Interviewer: The binder, a nanobody, covers a surface of strands rich in lysine and arginine, with a hydrophobic patch alongside. The target is a Bacillaceae transposase IS204/IS1001/IS1096/IS1165 zinc-finger domain-containing protein.

Target sequence: MLTNMLNLPNFIILDMMESEDDYRFLVETILTPPSHCPKCGAIPNLYKHGKKVQLFVDLPMHAKRVGIYVKRRRYKCRECNGTFFEDLIDMDVSRSVTNRLIDWIKEASHGTKHL

Starting nanobody: QVQLQESGGGLVQAGGSLRLSCAASGNILIILAMGWYRQAPGKERELVASITDDGRTNYADSVKGRFTISRDNAKNTVYLQMNSLKPEDTAVYYCAAALQVYVYDGGLREEDWDYWGQGTQVTVSS

How does it sit on that surface?

Designer: All structures and binding effects here are computed, not measured. Numbering runs sequentially along each chain, without an antibody scheme. CDR1 lies over the target's L26, V53 and Y69, CDR2 faces K51 and K71, and CDR3 follows the strand from H49 to V53.

Interviewer: What verdict would you give N27->D/L29->Y, in CDR1?

Designer: Unfavourable; predicted binding goes down. The binder's N27 hydrogen-bonds through its backbone to the target's Y69, while L29 nestles among target residues including M17, F25 and L26. The mutant has no reliable pose. Tyrosine may be too bulky there, but either substitution could be responsible.

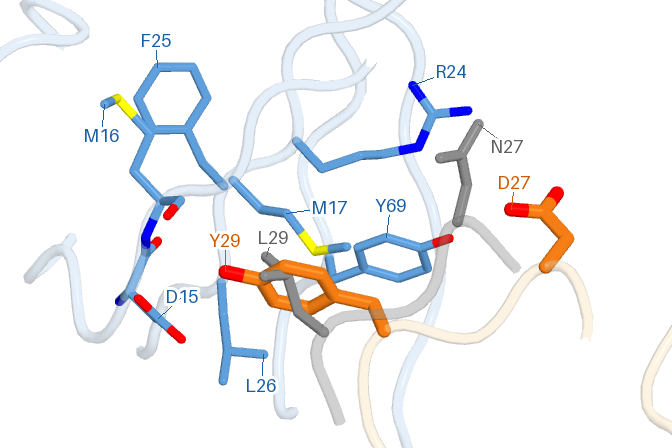
N27->D/L29->Y near the target's M17, L26 and Y69, with old side chains gray, new ones orange and target residues blue. In every panel, a dashed line is a polar contact in that particular model; some don't hold up in repeat predictions, and the text doesn't count them.

Interviewer: Does the I28->Y/Y102->T mutant lose affinity?

Designer: Yes, predicted affinity falls sharply. The binder's I28 only grazes the target's M17 and Y69, whereas Y102, in CDR3, rests against the target's R74. Losing that ring could matter, but with paired changes and no dependable pose, the cause stays open.

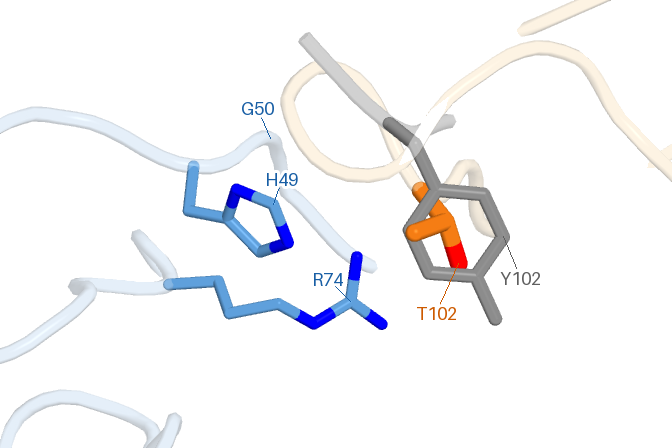
Y102->T, laid onto the earlier design's pose, with the target's H49, G50 and R74.

Interviewer: How does L29->M alone affect recognition of the target?

Designer: Predicted recognition improves, and this becomes the working design. Methionine keeps leucine's contacts with the target's D15, M17, R24, F25, L26 and Y69, though not M16. Its flexible, unbranched chain may fit the patch more comfortably.

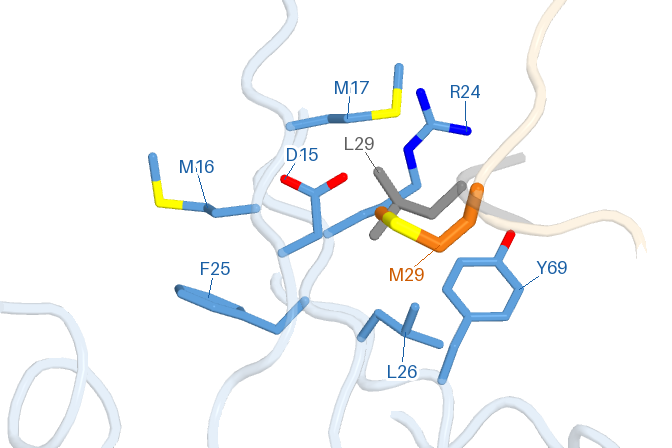
L29->M among the target's M17, R24, F25, L26 and Y69.

Interviewer: Sort M29->L/Y102->P into a bin: stronger binder, weaker binder, or no change.

Designer: A much weaker binder, by prediction, with no trustworthy pose. In the working design, the binder's Y102 pairs its backbone with the target's K51. Proline has no amide hydrogen and constrains the loop, so I suspect it more than leucine, which the starting design accommodates.

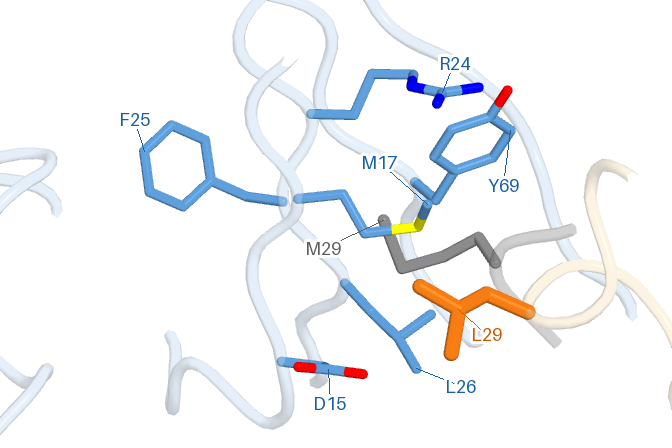
M29->L, laid onto the earlier design's pose, with the target's M17, F25, L26 and Y69.

Interviewer: Is the interaction likely to be reinforced by V101->Y/V103->S, in CDR3?

Designer: Yes, the prediction has it reinforced, and both are carried forward. The binder's V101 hardly reaches the target's K51 and K52, whereas tyrosine lies against G50 and K51 and pairs backbones with K51. At binder position 103, packing on the target's H49 gives way to a backbone hydrogen bond with G50. The binder's Y102 also reaches the target's F85. The loop seems better seated, though this mutant cannot apportion the credit.

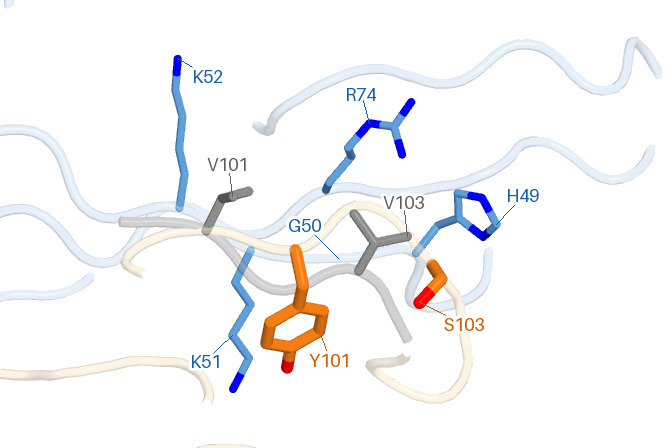
V101->Y/V103->S beside the target's H49, G50 and K51.

Interviewer: What is your verdict on Y104->D?

Designer: Neutral; predicted binding is flat, so tyrosine stays. It leans on the target's K48, while aspartate touches Y47 and hydrogen-bonds to H49. The binder's R56 also ceases to sit near the like-charged K48. The gains and losses may simply cancel.

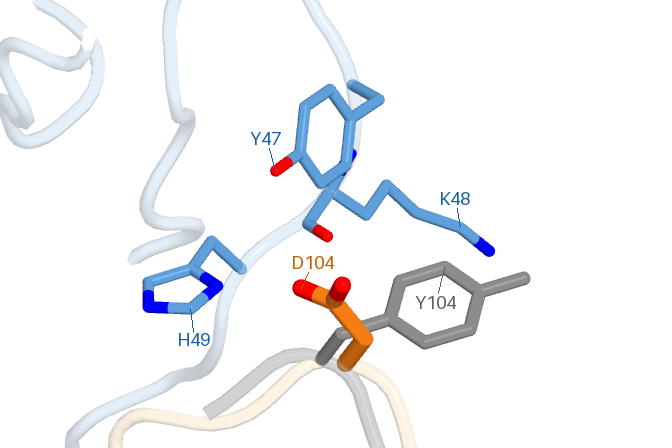
Y104->D with the target's Y47, K48 and H49.

Interviewer: Does L99->I cost any affinity?

Designer: No, it gains predicted affinity and joins the working design. Either residue pairs its backbone with the target's V53, so the effect looks indirect. The binder's N27 and I30 pick up contacts with the target's Y69, and Y102 gains a backbone hydrogen bond to H49, while M29 loses the target's M16, M17 and F25.

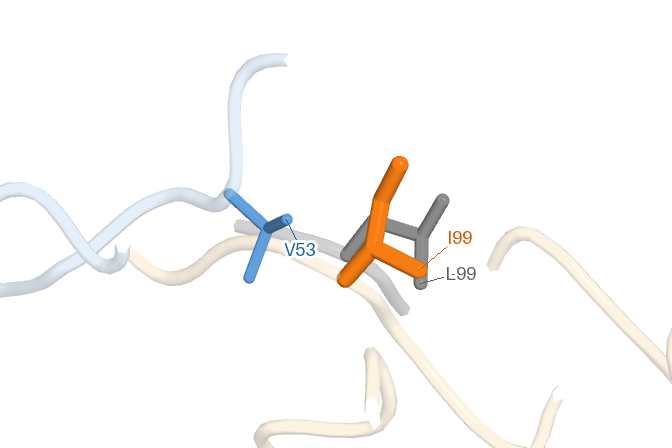
L99->I beside the target's V53.

Interviewer: Help me understand what I30->V does to recognition.

Designer: Predicted recognition suffers. The binder's I30 spans the target's V53 and Y69; the shorter valine touches L26 and V53 instead. Although M29 recovers its lost contacts, the binder's N27 loses its hydrogen bond to Y69, and L32 leaves the target's K71. Isoleucine's extra carbon may help position CDR1.

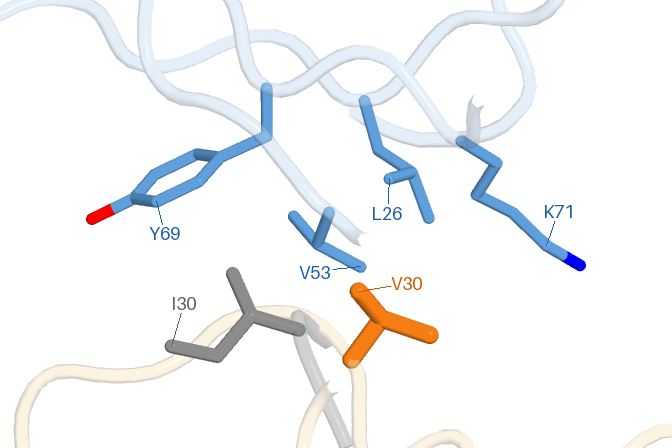
I30->V with the target's L26, V53, Y69 and K71.

Interviewer: Stronger, weaker or unchanged: where does D53->E, in CDR2, belong?

Designer: It is a stronger binder in the prediction, and we keep it. Both acids form salt bridges with the target's K51 and K71, but glutamate's longer reach may ease the geometry. The binder's R56 no longer crowds the target's K48, and M29 regains M16 and M17, although the binder's Y102 gives up backbone hydrogen bonds to H49 and R74.

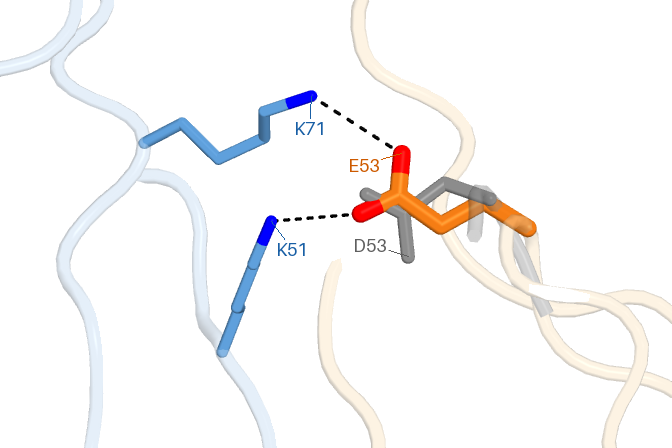
D53->E with the target's K51 and K71.

Interviewer: Would A98->G be expected to reinforce the interaction?

Designer: Yes, it is predicted to, and it enters the working design. Neither residue makes lasting contact with the target, so the contacts offer no explanation. Glycine might let the base of CDR3 relax, but that is a guess.

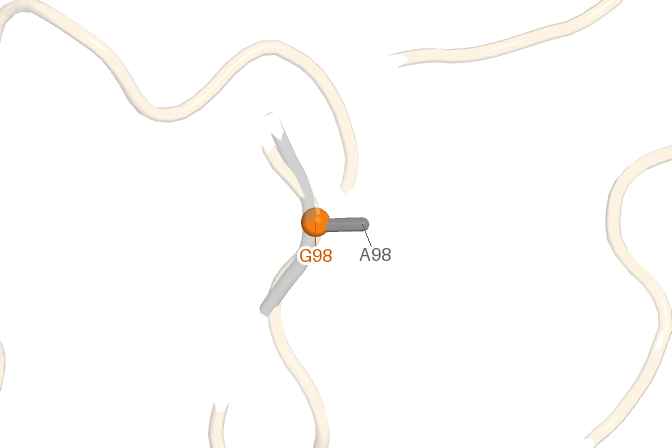
A98->G, with no target residue close enough to be drawn.

Interviewer: How would you judge E53->F/D105->Q?

Designer: Very unfavourable; computed binding drops steeply, and no convincing pose emerges. The binder's E53 bridges the target's K51 and K71, while D105 forms a salt bridge with K76 and a hydrogen bond with H49. Removing both charges plausibly hurts on so basic a surface, though their shares are unknown.

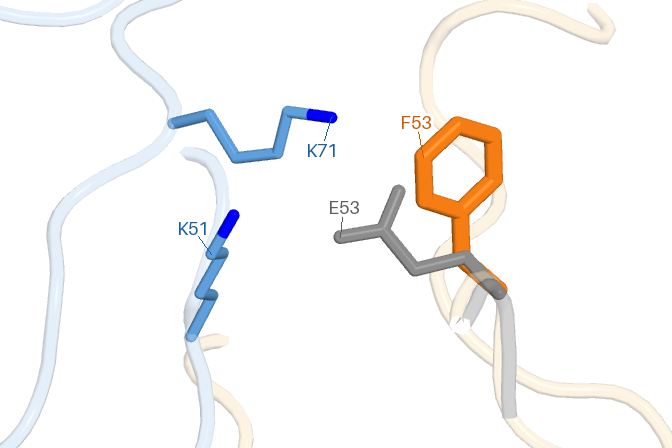
E53->F, laid onto the earlier design's pose, with the target's K51 and K71.

Interviewer: Is affinity lost with I30->W/Y101->S?

Designer: Yes, a great deal of predicted affinity, and the pose becomes uncertain. Tryptophan may overfill the binder's I30 site against the target's V53 and Y69. Serine removes the ring that Y101 lays on the target's G50 and K51. Either could be enough.

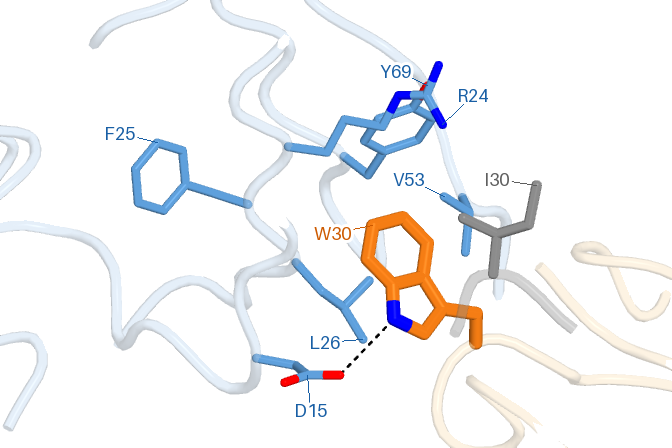
I30->W near the target's L26, V53 and Y69.

Interviewer: I wonder how well the binder recognises the target with I99->D.

Designer: Predicted recognition suffers badly. Backbone pairing with the target's V53 survives, but the binder's Y101 and S103 lose hydrogen bonds to R74 and G50 respectively, and D105 stops packing on H49. A hydrophobic side chain here probably supports the shape of CDR3.

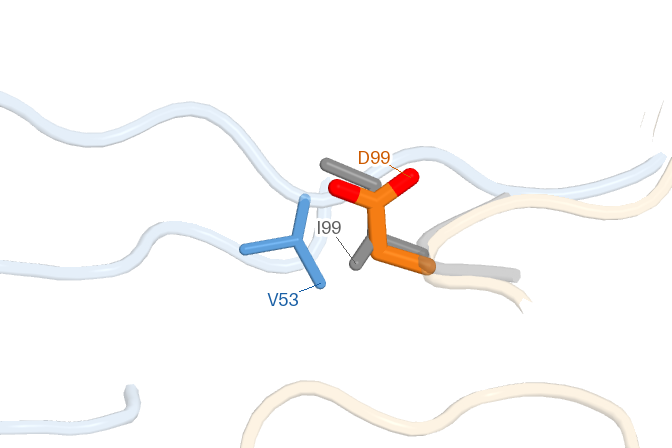
I99->D beside the target's V53.

Interviewer: Which bin does S103->V fall into?

Designer: No predicted change, so serine stays. Valine still rests on the target's H49 but lacks serine's hydrogen bonds to the H49 and G50 backbones, and the binder's D105 loses its packing on H49. Those contacts seem dispensable, which suggests that Y101 drives the earlier paired gain.

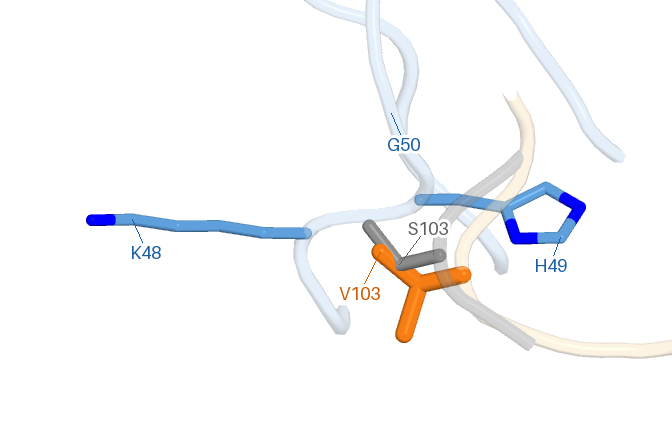
S103->V with the target's K48, H49 and G50.

Interviewer: Is L32->G, in CDR1, likely to strengthen the interaction?

Designer: No, it is predicted to undermine it severely, leaving no credible pose. The binder's L32 sits against the target's K51, K52, V53 and K71, where valine and the lysines' carbon stems offer nonpolar surface. Glycine presumably leaves a gap and loosens the loop.

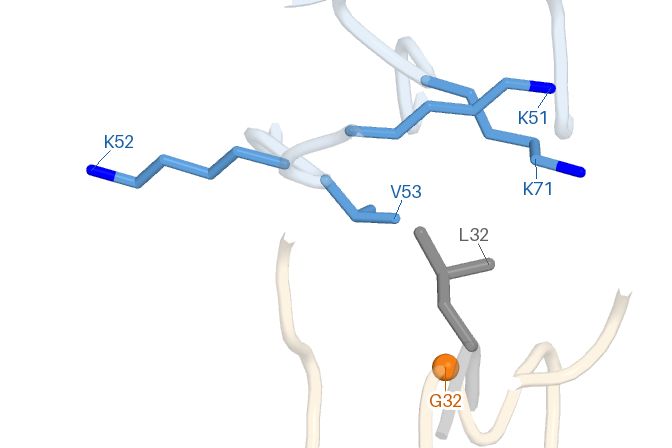
L32->G with the target's K51, K52, V53 and K71.

Interviewer: And the verdict on Y102->D?

Designer: Unfavourable; modelled binding declines. Tyrosine lies against the target's H49 and R74, while aspartate touches and hydrogen-bonds to H49 but misses R74. The binder's Y101 also loses its bond to R74, and Y104 and D105 lose packing on Y47 and H49 respectively. The ring apparently offers support that a negative charge cannot replace.

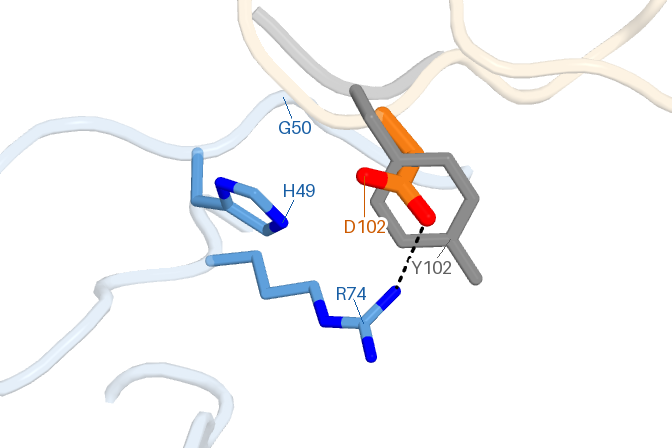
Y102->D with the target's H49, G50 and R74.

Interviewer: Does the I99->L mutant lose affinity?

Designer: No, predicted affinity is preserved, and isoleucine stays. Backbone pairing with the target's V53 persists; the binder's N27 gains contact with M17, while D105 loses packing on H49. Isoleucine's earlier advantage may depend on the surrounding sequence.

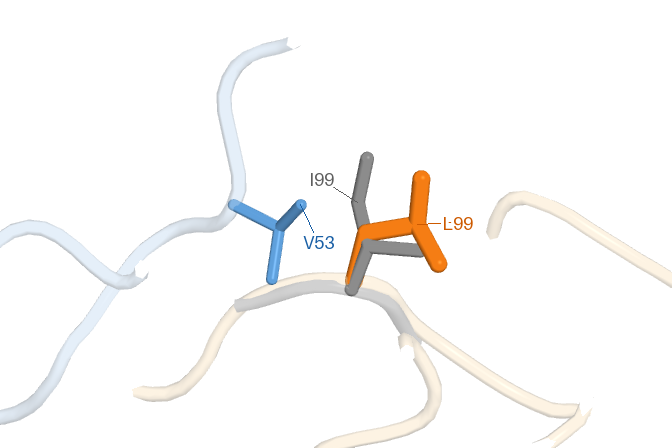
I99->L beside the target's V53.

Interviewer: Which design comes out best overall?

Designer: The one carrying L29->M/D53->E/A98->G/L99->I/V101->Y/V103->S. Its predicted binding is far better than the starting design's, with a confidently modelled interface.

Final sequence: QVQLQESGGGLVQAGGSLRLSCAASGNIMIILAMGWYRQAPGKERELVASITEDGRTNYADSVKGRFTISRDNAKNTVYLQMNSLKPEDTAVYYCAAGIQYYSYDGGLREEDWDYWGQGTQVTVSS

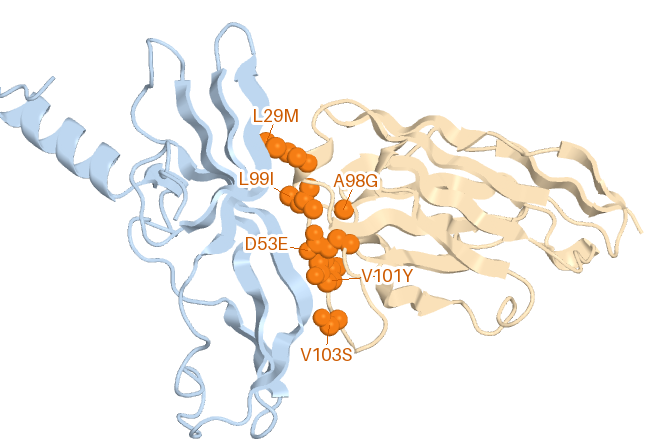
The whole final complex, with the target pale blue, the binder pale orange and side chains that differ from the start as orange spheres.

Interviewer: So what does this target want from a binder?

Designer: The predictions favour hydrophobic side chains in CDR1: methionine at 29 over the target's L26 patch, isoleucine at 30 against V53 and Y69, and leucine at 32 against K51 through V53. They favour glutamate at binder position 53, facing K51 and K71, and the acid at 105, facing K76, looks worth keeping.

In CDR3, they favour backbone pairing with the target's H49 to V53 strand, with glycine at binder position 98, isoleucine or leucine at 99, and tyrosines at 101 and 102. Positions 103 and 104 look more tolerant. The predictions argue against shrinking 30 or 32 and against aspartate at 99 or 102, despite the basic surface. Bulky rings in CDR1, proline at 102 and removal of the acids also look risky, though that evidence comes only from paired substitutions.